# Editing a nanobody against a DUF493 protein

The target is a DUF493 domain-containing protein from Campylobacterota, or possibly one domain of it.

Target sequence: MGYTNLTCQKLELNYPCVWKYKLIIKSDANIQTIIKQTISNRKHKGLTTNKSSKGKFVSYLVETQVQDEEDRLNLHRIFSNHKDIKMII

Starting nanobody (both chains are numbered sequentially, with no antibody scheme): QVQLVESGGALVQPGGSLRLSCAASGFTSSTYLVRWYRQAPGKEREWVAGMYTKYPNPSYEDSVKGRFTISRDDARNTVYLQMNSLKPEDTAVYYCNVVSRGNYWGQGTQVTVSS

The predicted pose of the binder on its target:
């Protein structure tokens, strides 16, 4: 007799929670402007983690509280739609 | 089936004020980003202001800060842009943008600031 669900973690997390987004950003873009246009004034922590040795991109780690799955996915979408963000890891 | 309808654009004199509205329908998200953009003739569309529905701290492009105020009315599901101390360089088509389950745009409303 198996037991069912102590945890069904298929698509749910314990919200609200802190989520991390690693943004790969064009090196000629202004990170502060990008954050203003995406995060707005949401409380967050940010850290430039590395510059590419070839100089084309920088990585920027954004950590912010997300309220539910839709908020988490929507923020991912907001980053993805920004012209100066190459990708999110 | 998200729909955004902007209104309130008009011809005004320099120093005047306008209030733009963006009526939103079809949203099911609890938290979403509302933004205003504008596009002047011959220029690219530029970001003006933004706010998240559950966070009270809007952000503004530097040239409009202190003159423009983004706000919302939850009961009417409507976002506003109050524009004060208008200048000729504010002349543009203003667009409402919402990012929720998709990236949605209105058709725009024309603001003309001219003597």
């Amino acid at each position: 007799m198996g037991y069912t669900n102590l945890t069904c973690q298929k698509l749910e997390l314990n919200y609200p929670c802190v989520w991390k987004y690693k943004l790969i950003i064009k090196s000629d873009a202004n990170i502060q402007t990008i954050i203003k246009q995406t995060i707005s004034n949401r409380k967050h922590k940010g850290l430039t983690t590395n510059k590419s040795s070839k100089g084309k991109f920088v990585s920027y780690l954004v950590e912010t509280q997300v309220q539910d799955e839709e908020d988490r996915l929507n923020l991912h979408r907001i980053f993805s739609n920004h012209k100066d963000i190459k990708m999110i890891i | 089936q998200v729909q955004l309808v902007e209104s309130g654009g008009a011809l005004v004199q320099p120093g005047g004020s306008l209030r733009l509205s963006c009526a939103a329908s079809g949203f099911t998200s609890s938290t979403y980003l509302v933004r205003w953009y504008r596009q002047a003739p011959g220029k690219e569309r530029e970001w003006v202001a933004g706010m998240y529905t559950k966070y009270p701290n809007p952000s503004y492009e530097d040239s409009v800060k202190g003159r423009f105020t983004i706000s919302r009315d939850d009961a009417r599901n409507t976002v506003y842009l109050q524009m004060n101390s208008l200048k000729p360089e504010d002349t543009a088509v203003y667009y409402c943008n919402v990012v929720s389950r998709g990236n949605y745009w209105g058709q725009g409303t024309q603001v003309t600031v001219s003597s």

Every structure and binding outcome here comes from computation, and none has been measured.

## 1. Y55D

The Y55D mutant's predicted affinity sinks below that of the baseline, the best design so far, which for now is the starting nanobody. Binder Tyr55, in CDR2, lies against target Arg42 and hydrogen bonds to target Gln67. Aspartate might look like a good partner for arginine, but it lacks the ring's surface and reach. The mutant has no reliable pose, so that explanation is an inference.

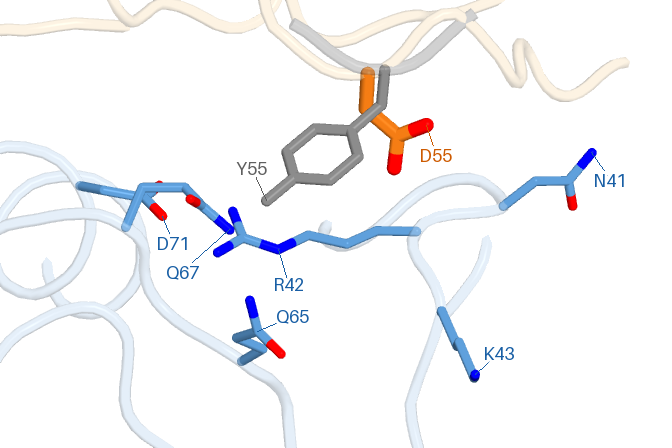
Y55D near target Arg42, Gln67 and Asp71, with the old side chain gray, the new one orange and target residues blue. Here and below, any dashes link polar atoms that lie close in one sampled model; the description keeps to bonds found in a majority of the models.

## 2. S100G

The S100G mutant is predicted to bind about as strongly as the baseline. Binder Ser100, in CDR3, hydrogen bonds through its backbone to Asn74 and Arg77 on a target helix, whereas glycine only grazes them. In the binder, Val99 also loses its bond to target Asn74 and Arg101 its packing on target Glu70, while Ser30 gains a bond to Glu70. These shifts may offset each other, and the baseline keeps serine.

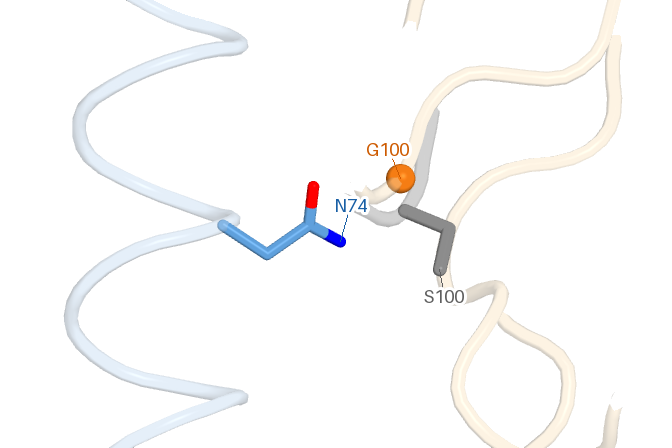
S100G beside target Asn74.

## 3. T31N and G102S

Modelled against the target, the T31N/G102S mutant shows a loss in affinity. Binder Thr31, in CDR1, rests on target Asp71, and Gly102, in CDR3, just brushes target Arg77. Asparagine gives up threonine's methyl group, while serine restricts a flexible backbone position. Either could matter, and no dependable pose emerges to help separate them.

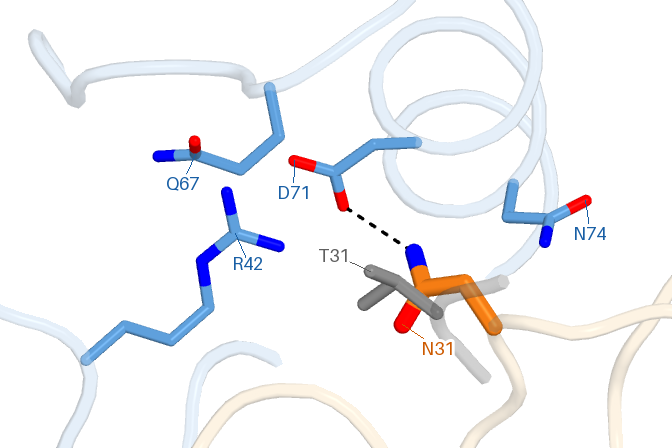
T31N with target Arg42, Gln67, Asp71 and Asn74.

## 4. S29K and S59Y

With S29K and S59Y, the binder is expected to bind less strongly. Its CDR1 Ser29 sits at the fringe of target Glu70. Its CDR2 Ser59 nestles against target Lys36 and Ser40, hydrogen bonding to the former's backbone and to the latter. Lysine could in principle pair with Glu70, while tyrosine may be too large to replace Ser59. The mutant's placement is uncertain, so neither idea can be checked.

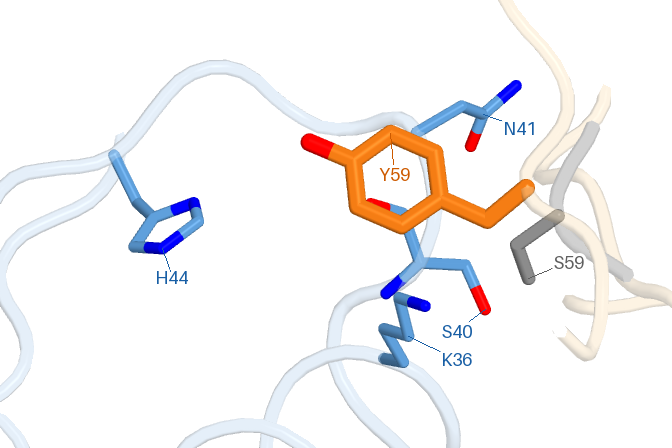
S59Y with target Lys36, Ser40 and Asn41.

## 5. S29D

Carrying S29D, the binder forms a weaker predicted interaction than the baseline does. Binder Ser29 has little contact to lose, but aspartate puts a negative charge close to target Glu70. Repulsion is plausible, though there is no trustworthy pose to show it. The opposite charge, in mutant 4, also comes with a loss, but that may be due to the accompanying edit.

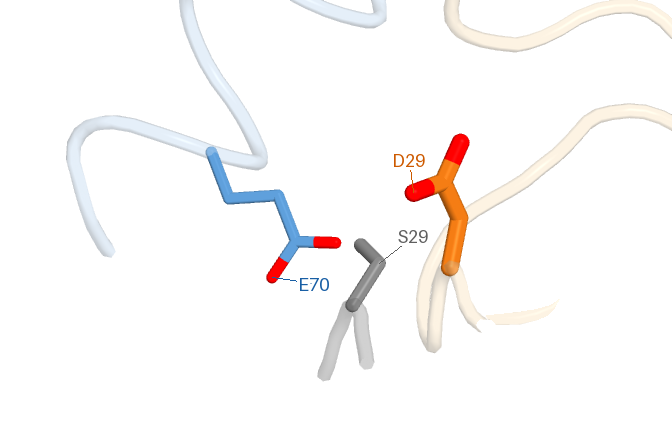
S29D beside target Glu70.

## 6. Y32L and S59F

The Y32L/S59F mutant's computed affinity falls far below the baseline's. Binder Tyr32, in CDR1, hardly meets target Asn74, though its ring could be supporting its own loop. Phenylalanine at binder position 59 adds bulk and cannot make serine's side-chain hydrogen bonds around target Lys36 and Ser40. The model cannot place this mutant with confidence, and either edit could be responsible.

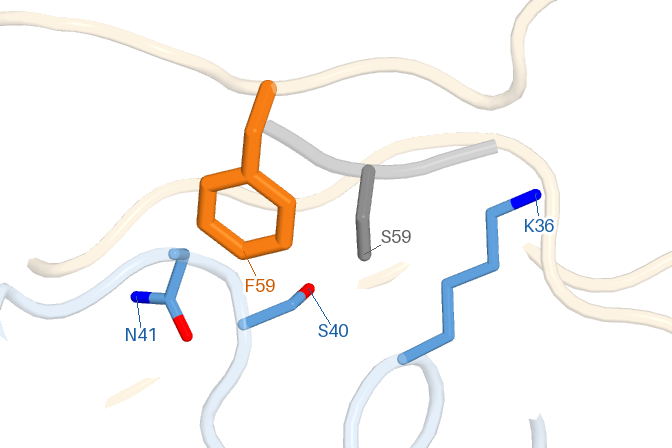
S59F with target Lys36, Ser40 and Asn41.

## 7. M51S and N57S

In the model, the M51S/N57S mutant seems to bind less strongly than the baseline. Both edits are in CDR2. Binder Met51 only skims target Ser40, while Asn57 leans on target Asn41 and bonds through its backbone to Ser40 and Asn41. Serine has the same backbone groups, so these contacts don't readily explain the loss, and the new pose is unresolved. Removing methionine might loosen the binder's own packing.

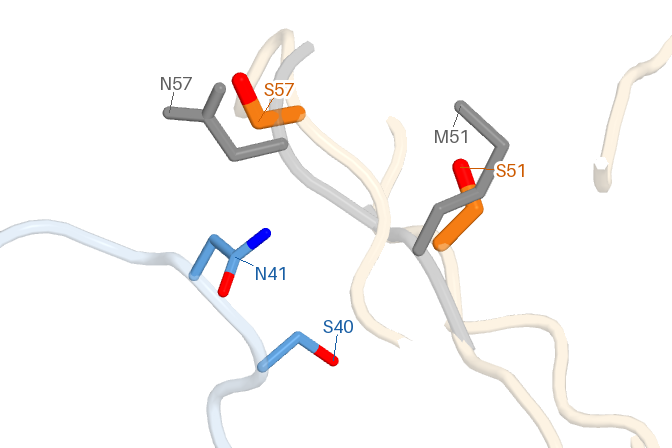
N57S and M51S near target Ser40 and Asn41.

## 8. Y55K

For Y55K, the prediction is a large loss in affinity, with no settled pose. Lysine replaces the binder ring that lies on target Arg42 with a flexible chain and brings a like charge toward that arginine. Since aspartate also does poorly here, the common problem is probably the missing tyrosine, with repulsion perhaps adding to it.

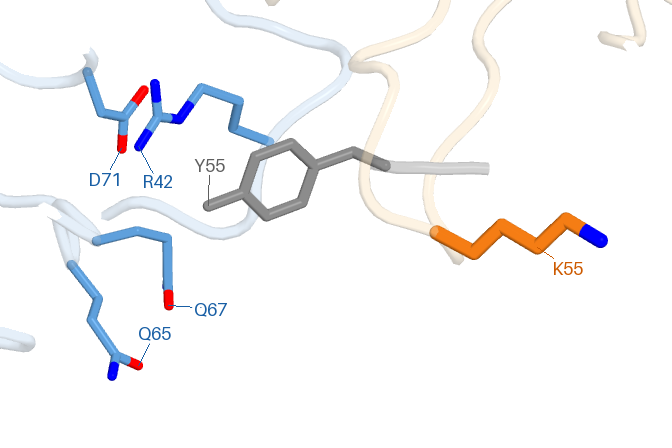
Y55K with target Arg42, Gln65, Gln67 and Asp71.

## 9. Y52S and S59R

Edited with Y52S and S59R, the binder is predicted to bind far less strongly. Its CDR2 Tyr52 bonds to the backbone of target Thr38 and packs against Thr38, Ile39, Ser40, Arg42 and Ile78. Serine cannot cover that surface. Meanwhile, arginine at binder position 59 brings bulk and positive charge near target Lys36. Both are plausible costs, but the edits come together and yield no credible pose.

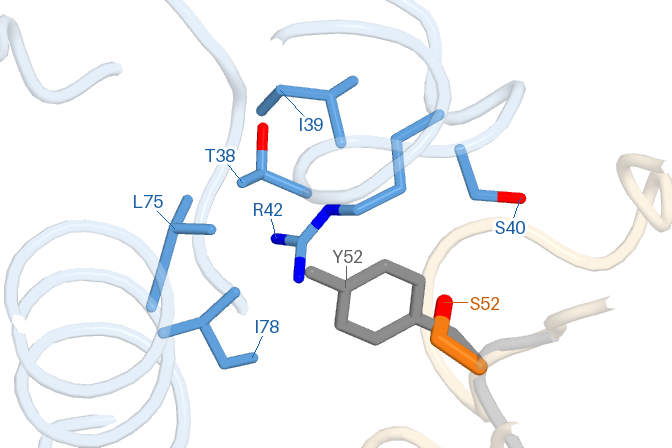
Y52S, with the mutant laid onto the baseline's pose, among target Thr38, Ile39, Ser40, Arg42 and Ile78.

## 10. S100L

With S100L, the modelled interaction is much weaker than the baseline's, and the binder finds no convincing position. The backbone of binder Ser100 comes close enough to bond to target Asn74 and Arg77. Glycine is tolerated here and leucine is not, which suggests there is little room for a large, branched, nonpolar side chain.

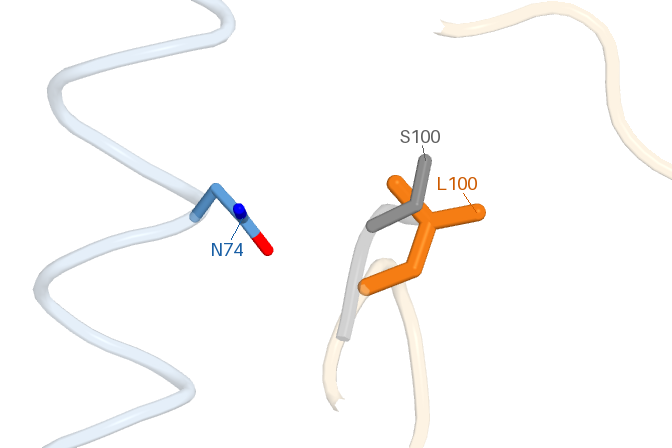
S100L beside target Asn74.

## 11. Y55D and P58N

The Y55D/P58N mutant's expected affinity drops far below the baseline's. Binder Tyr55 again gives up its ring, and Pro58, whose backbone bonds to target Asn41, becomes the less rigid asparagine. The drop exceeds that of Y55D alone, so P58N appears to add a cost in this setting. With the pose in doubt, the contacts cannot say why.

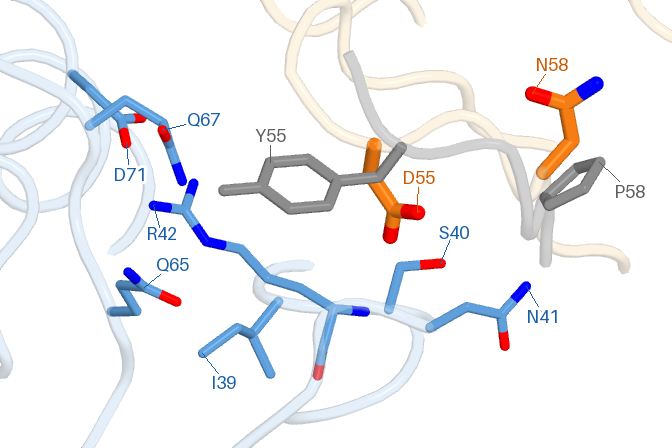
Y55D and P58N with target Ser40, Asn41, Arg42 and Gln67.

## 12. Y52W

The Y52W mutant is predicted to bind more strongly than the baseline. Tryptophan keeps the hydrogen bond to the backbone of target Thr38 and the packing on Arg42 and Ile78. It trades packing on target Thr38, Ile39 and Ser40 for Asn74 and Leu75.

The larger ring probably fills the space between the target's two helices better, reaching the nonpolar leucine while still offering a hydrogen bond donor. That apparently outweighs the backbone bonds that binder Val99 and Ser100 lose to target Asn74. This mutant becomes the baseline.

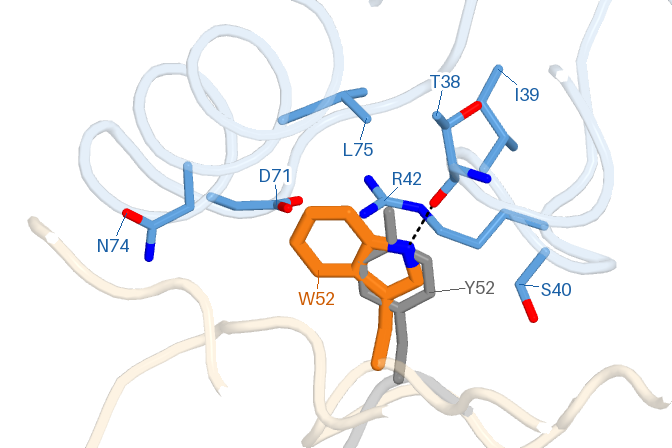
Y52W among target Thr38, Ile39, Arg42, Asn74 and Leu75.

## 13. S59G

Modelling S59G against the target gives a loss in affinity. Binder Ser59 hydrogen bonds to the backbone of target Lys36 and to Ser40, whereas glycine makes only faint contact with Ser40 and Asn41. This edit isolates position 59 and suggests that the hydroxyl matters. The earlier losses with larger residues fit a need for something small and polar, although each included another edit.

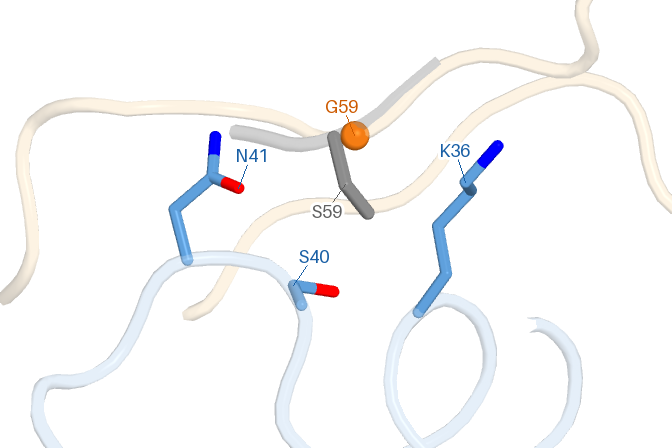
S59G with target Lys36, Ser40 and Asn41.

## 14. Y55S

Given Y55S, the binder is expected to bind much less strongly. In this baseline, its Tyr55 packs on target Arg42 and Gln67 and hydrogen bonds to Arg42, Asp71 and the backbone of Gln65. Serine scarcely reaches Arg42, and binder Ser59 also loses its bond to the backbone of target Lys36. A hydroxyl alone seems insufficient without the ring that positions it and supplies the packing.

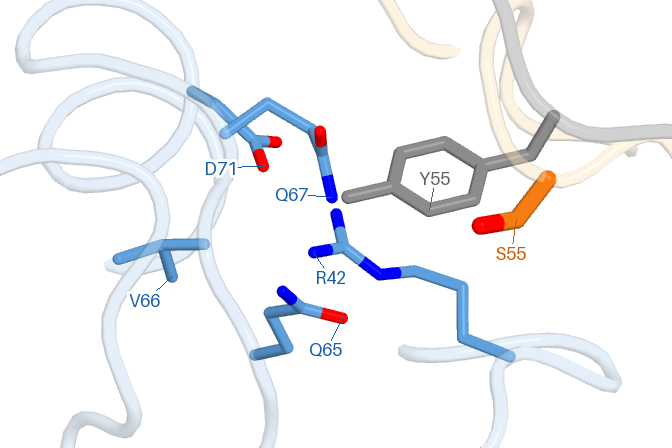
Y55S with target Arg42, Gln65, Gln67 and Asp71.

## 15. N57G and R101K

Carrying N57G and R101K, the binder forms a stronger computed interaction than the baseline does. Binder Asn57 by now only packs on target Asn41, while glycine makes backbone hydrogen bonds to both Ser40 and Asn41. Its flexibility may let CDR2 settle against this target loop.

In CDR3, Arg101 has a salt bridge to target Glu70 and a backbone bond to Asn74, but lysine makes only glancing contacts. This points toward N57G as the helpful edit without isolating it. Both edits enter the baseline.

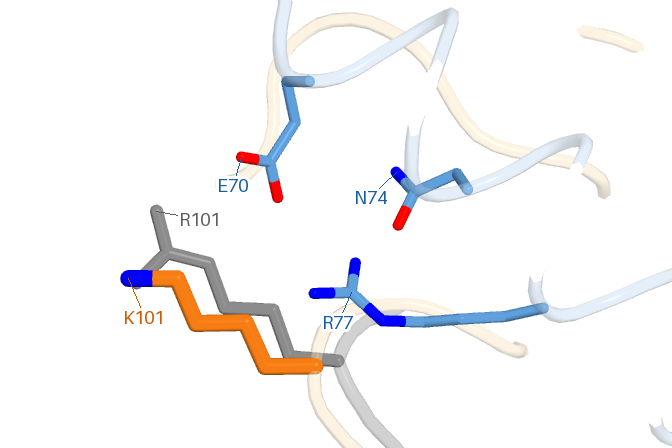
R101K with target Glu70, Asn74 and Arg77.

## 16. P58G and N103L

The P58G/N103L mutant's predicted affinity rises above the baseline's. Binder position 58 loses its backbone bond to target Asn41. Position 103, in CDR3, goes from brushing target Asn81 to having no lasting contact.

The gains lie elsewhere. Binder Gly50 forms a backbone bond to target Ser40, and Trp52 adds bonds to the backbone of target Ile39 and, through its own backbone, to Asn41. Binder Tyr55, however, loses its packing on target Gln67 and its contacts with Asp71. Removing proline may let CDR2 reseat itself, but neither edit is tested alone. Both are carried forward.

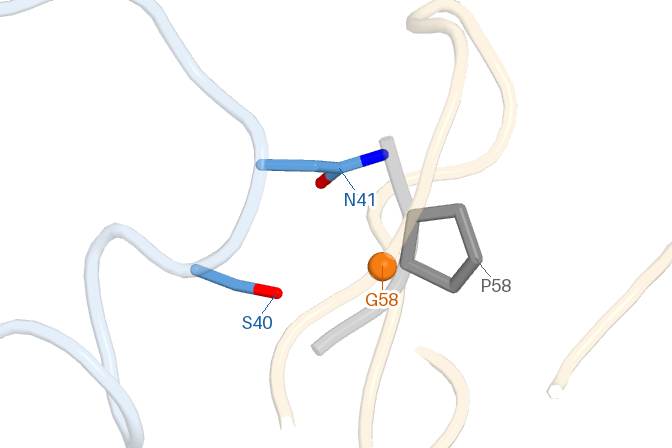
P58G near target Ser40 and Asn41.

## 17. K101R

The K101R mutant seems, by prediction, to bind about as strongly as the baseline. Binder Lys101 now has a salt bridge to target Glu70. Arginine lacks it in this model but keeps the packing on Glu70 and the backbone bond to Asn74. The two long, positive side chains look interchangeable, which also hints that N57G drives the gain in mutant 15. Lysine stays.

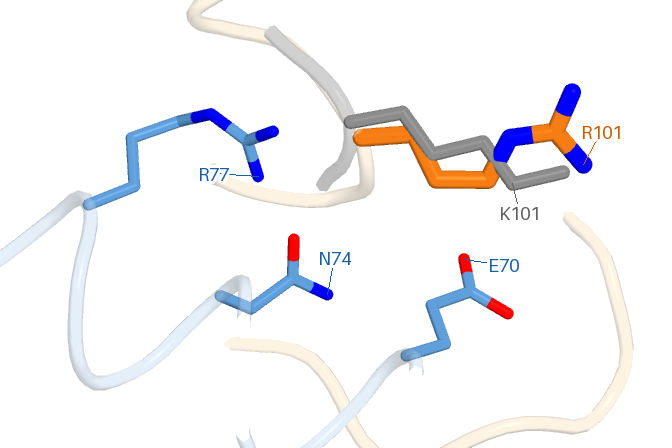
K101R with target Glu70, Asn74 and Arg77.

## 18. W52Y and P56G

For W52Y with P56G, the computed result is a large loss in affinity. Tyrosine at binder position 52 regains packing on target Ile39 and Ser40 but gives up Asn74, Leu75 and the bond to Ile39's backbone. Binder Gly56 keeps proline's backbone bond to target Asn41. Elsewhere in the binder, Thr31 leaves target Asp71 and Tyr55 loses its bond to Arg42, while Lys54 gains packing on Gln67.

Mutant 12 suggests that losing tryptophan explains part of the drop. Another glycine may also leave CDR2 too loose.

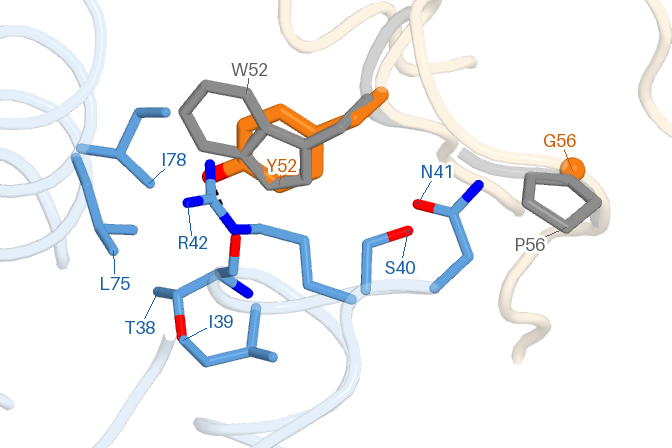
W52Y and P56G with target Thr38, Ile39, Asn41, Arg42, Leu75 and Ile78.

## What this target wants

The best design overall is mutant 16, which carries Y52W, N57G, P58G, R101K and N103L. It is predicted to bind far better than the starting nanobody, with a confidently modelled interface.

Final sequence: QVQLVESGGALVQPGGSLRLSCAASGFTSSTYLVRWYRQAPGKEREWVAGMWTKYPGGSYEDSVKGRFTISRDDARNTVYLQMNSLKPEDTAVYYCNVVSKGLYWGQGTQVTVSS

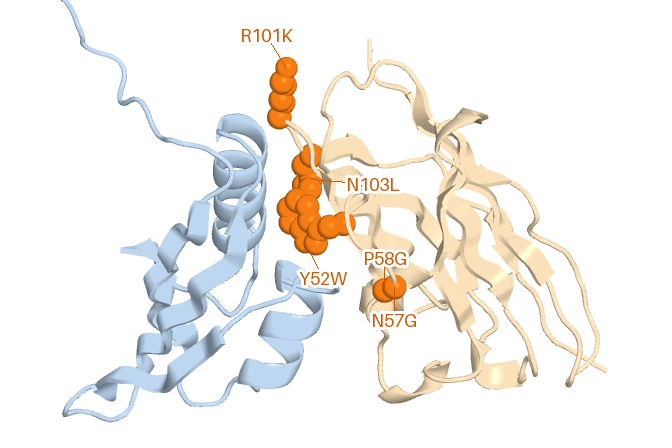
The whole final complex, with the target pale blue, the binder pale orange and side chains that differ from the start as orange spheres.

The predictions favor an interface built around CDR2. Binder position 52 does best with tryptophan, which packs on target Arg42, Asn74, Leu75 and Ile78 while bonding to the backbone of Thr38 and Ile39. Position 55 favors tyrosine against target Arg42 and Gln67, and position 59 a small hydroxyl side chain beside target Lys36 and Ser40. Between them, the binder's backbone bonds to target Asn41. Glycines at 57 and 58 appear to suit this loop, though each arrives with another edit.

Around that core, the models accept a small residue at binder position 100 and either lysine or arginine at 101, near target Glu70. Binder Thr31 rests on target Asp71, Leu33 and Val99 on Ile78, and framework Trp47 and Asp62 meet Lys36, although none of these is tested alone.

The predictions argue against short or charged replacements for binder Tyr55, aspartate at 29, leucine at 100 and glycine at 59. On weaker evidence from paired edits, they also discourage bulk at 59, serine at 52 and the removal of Pro56.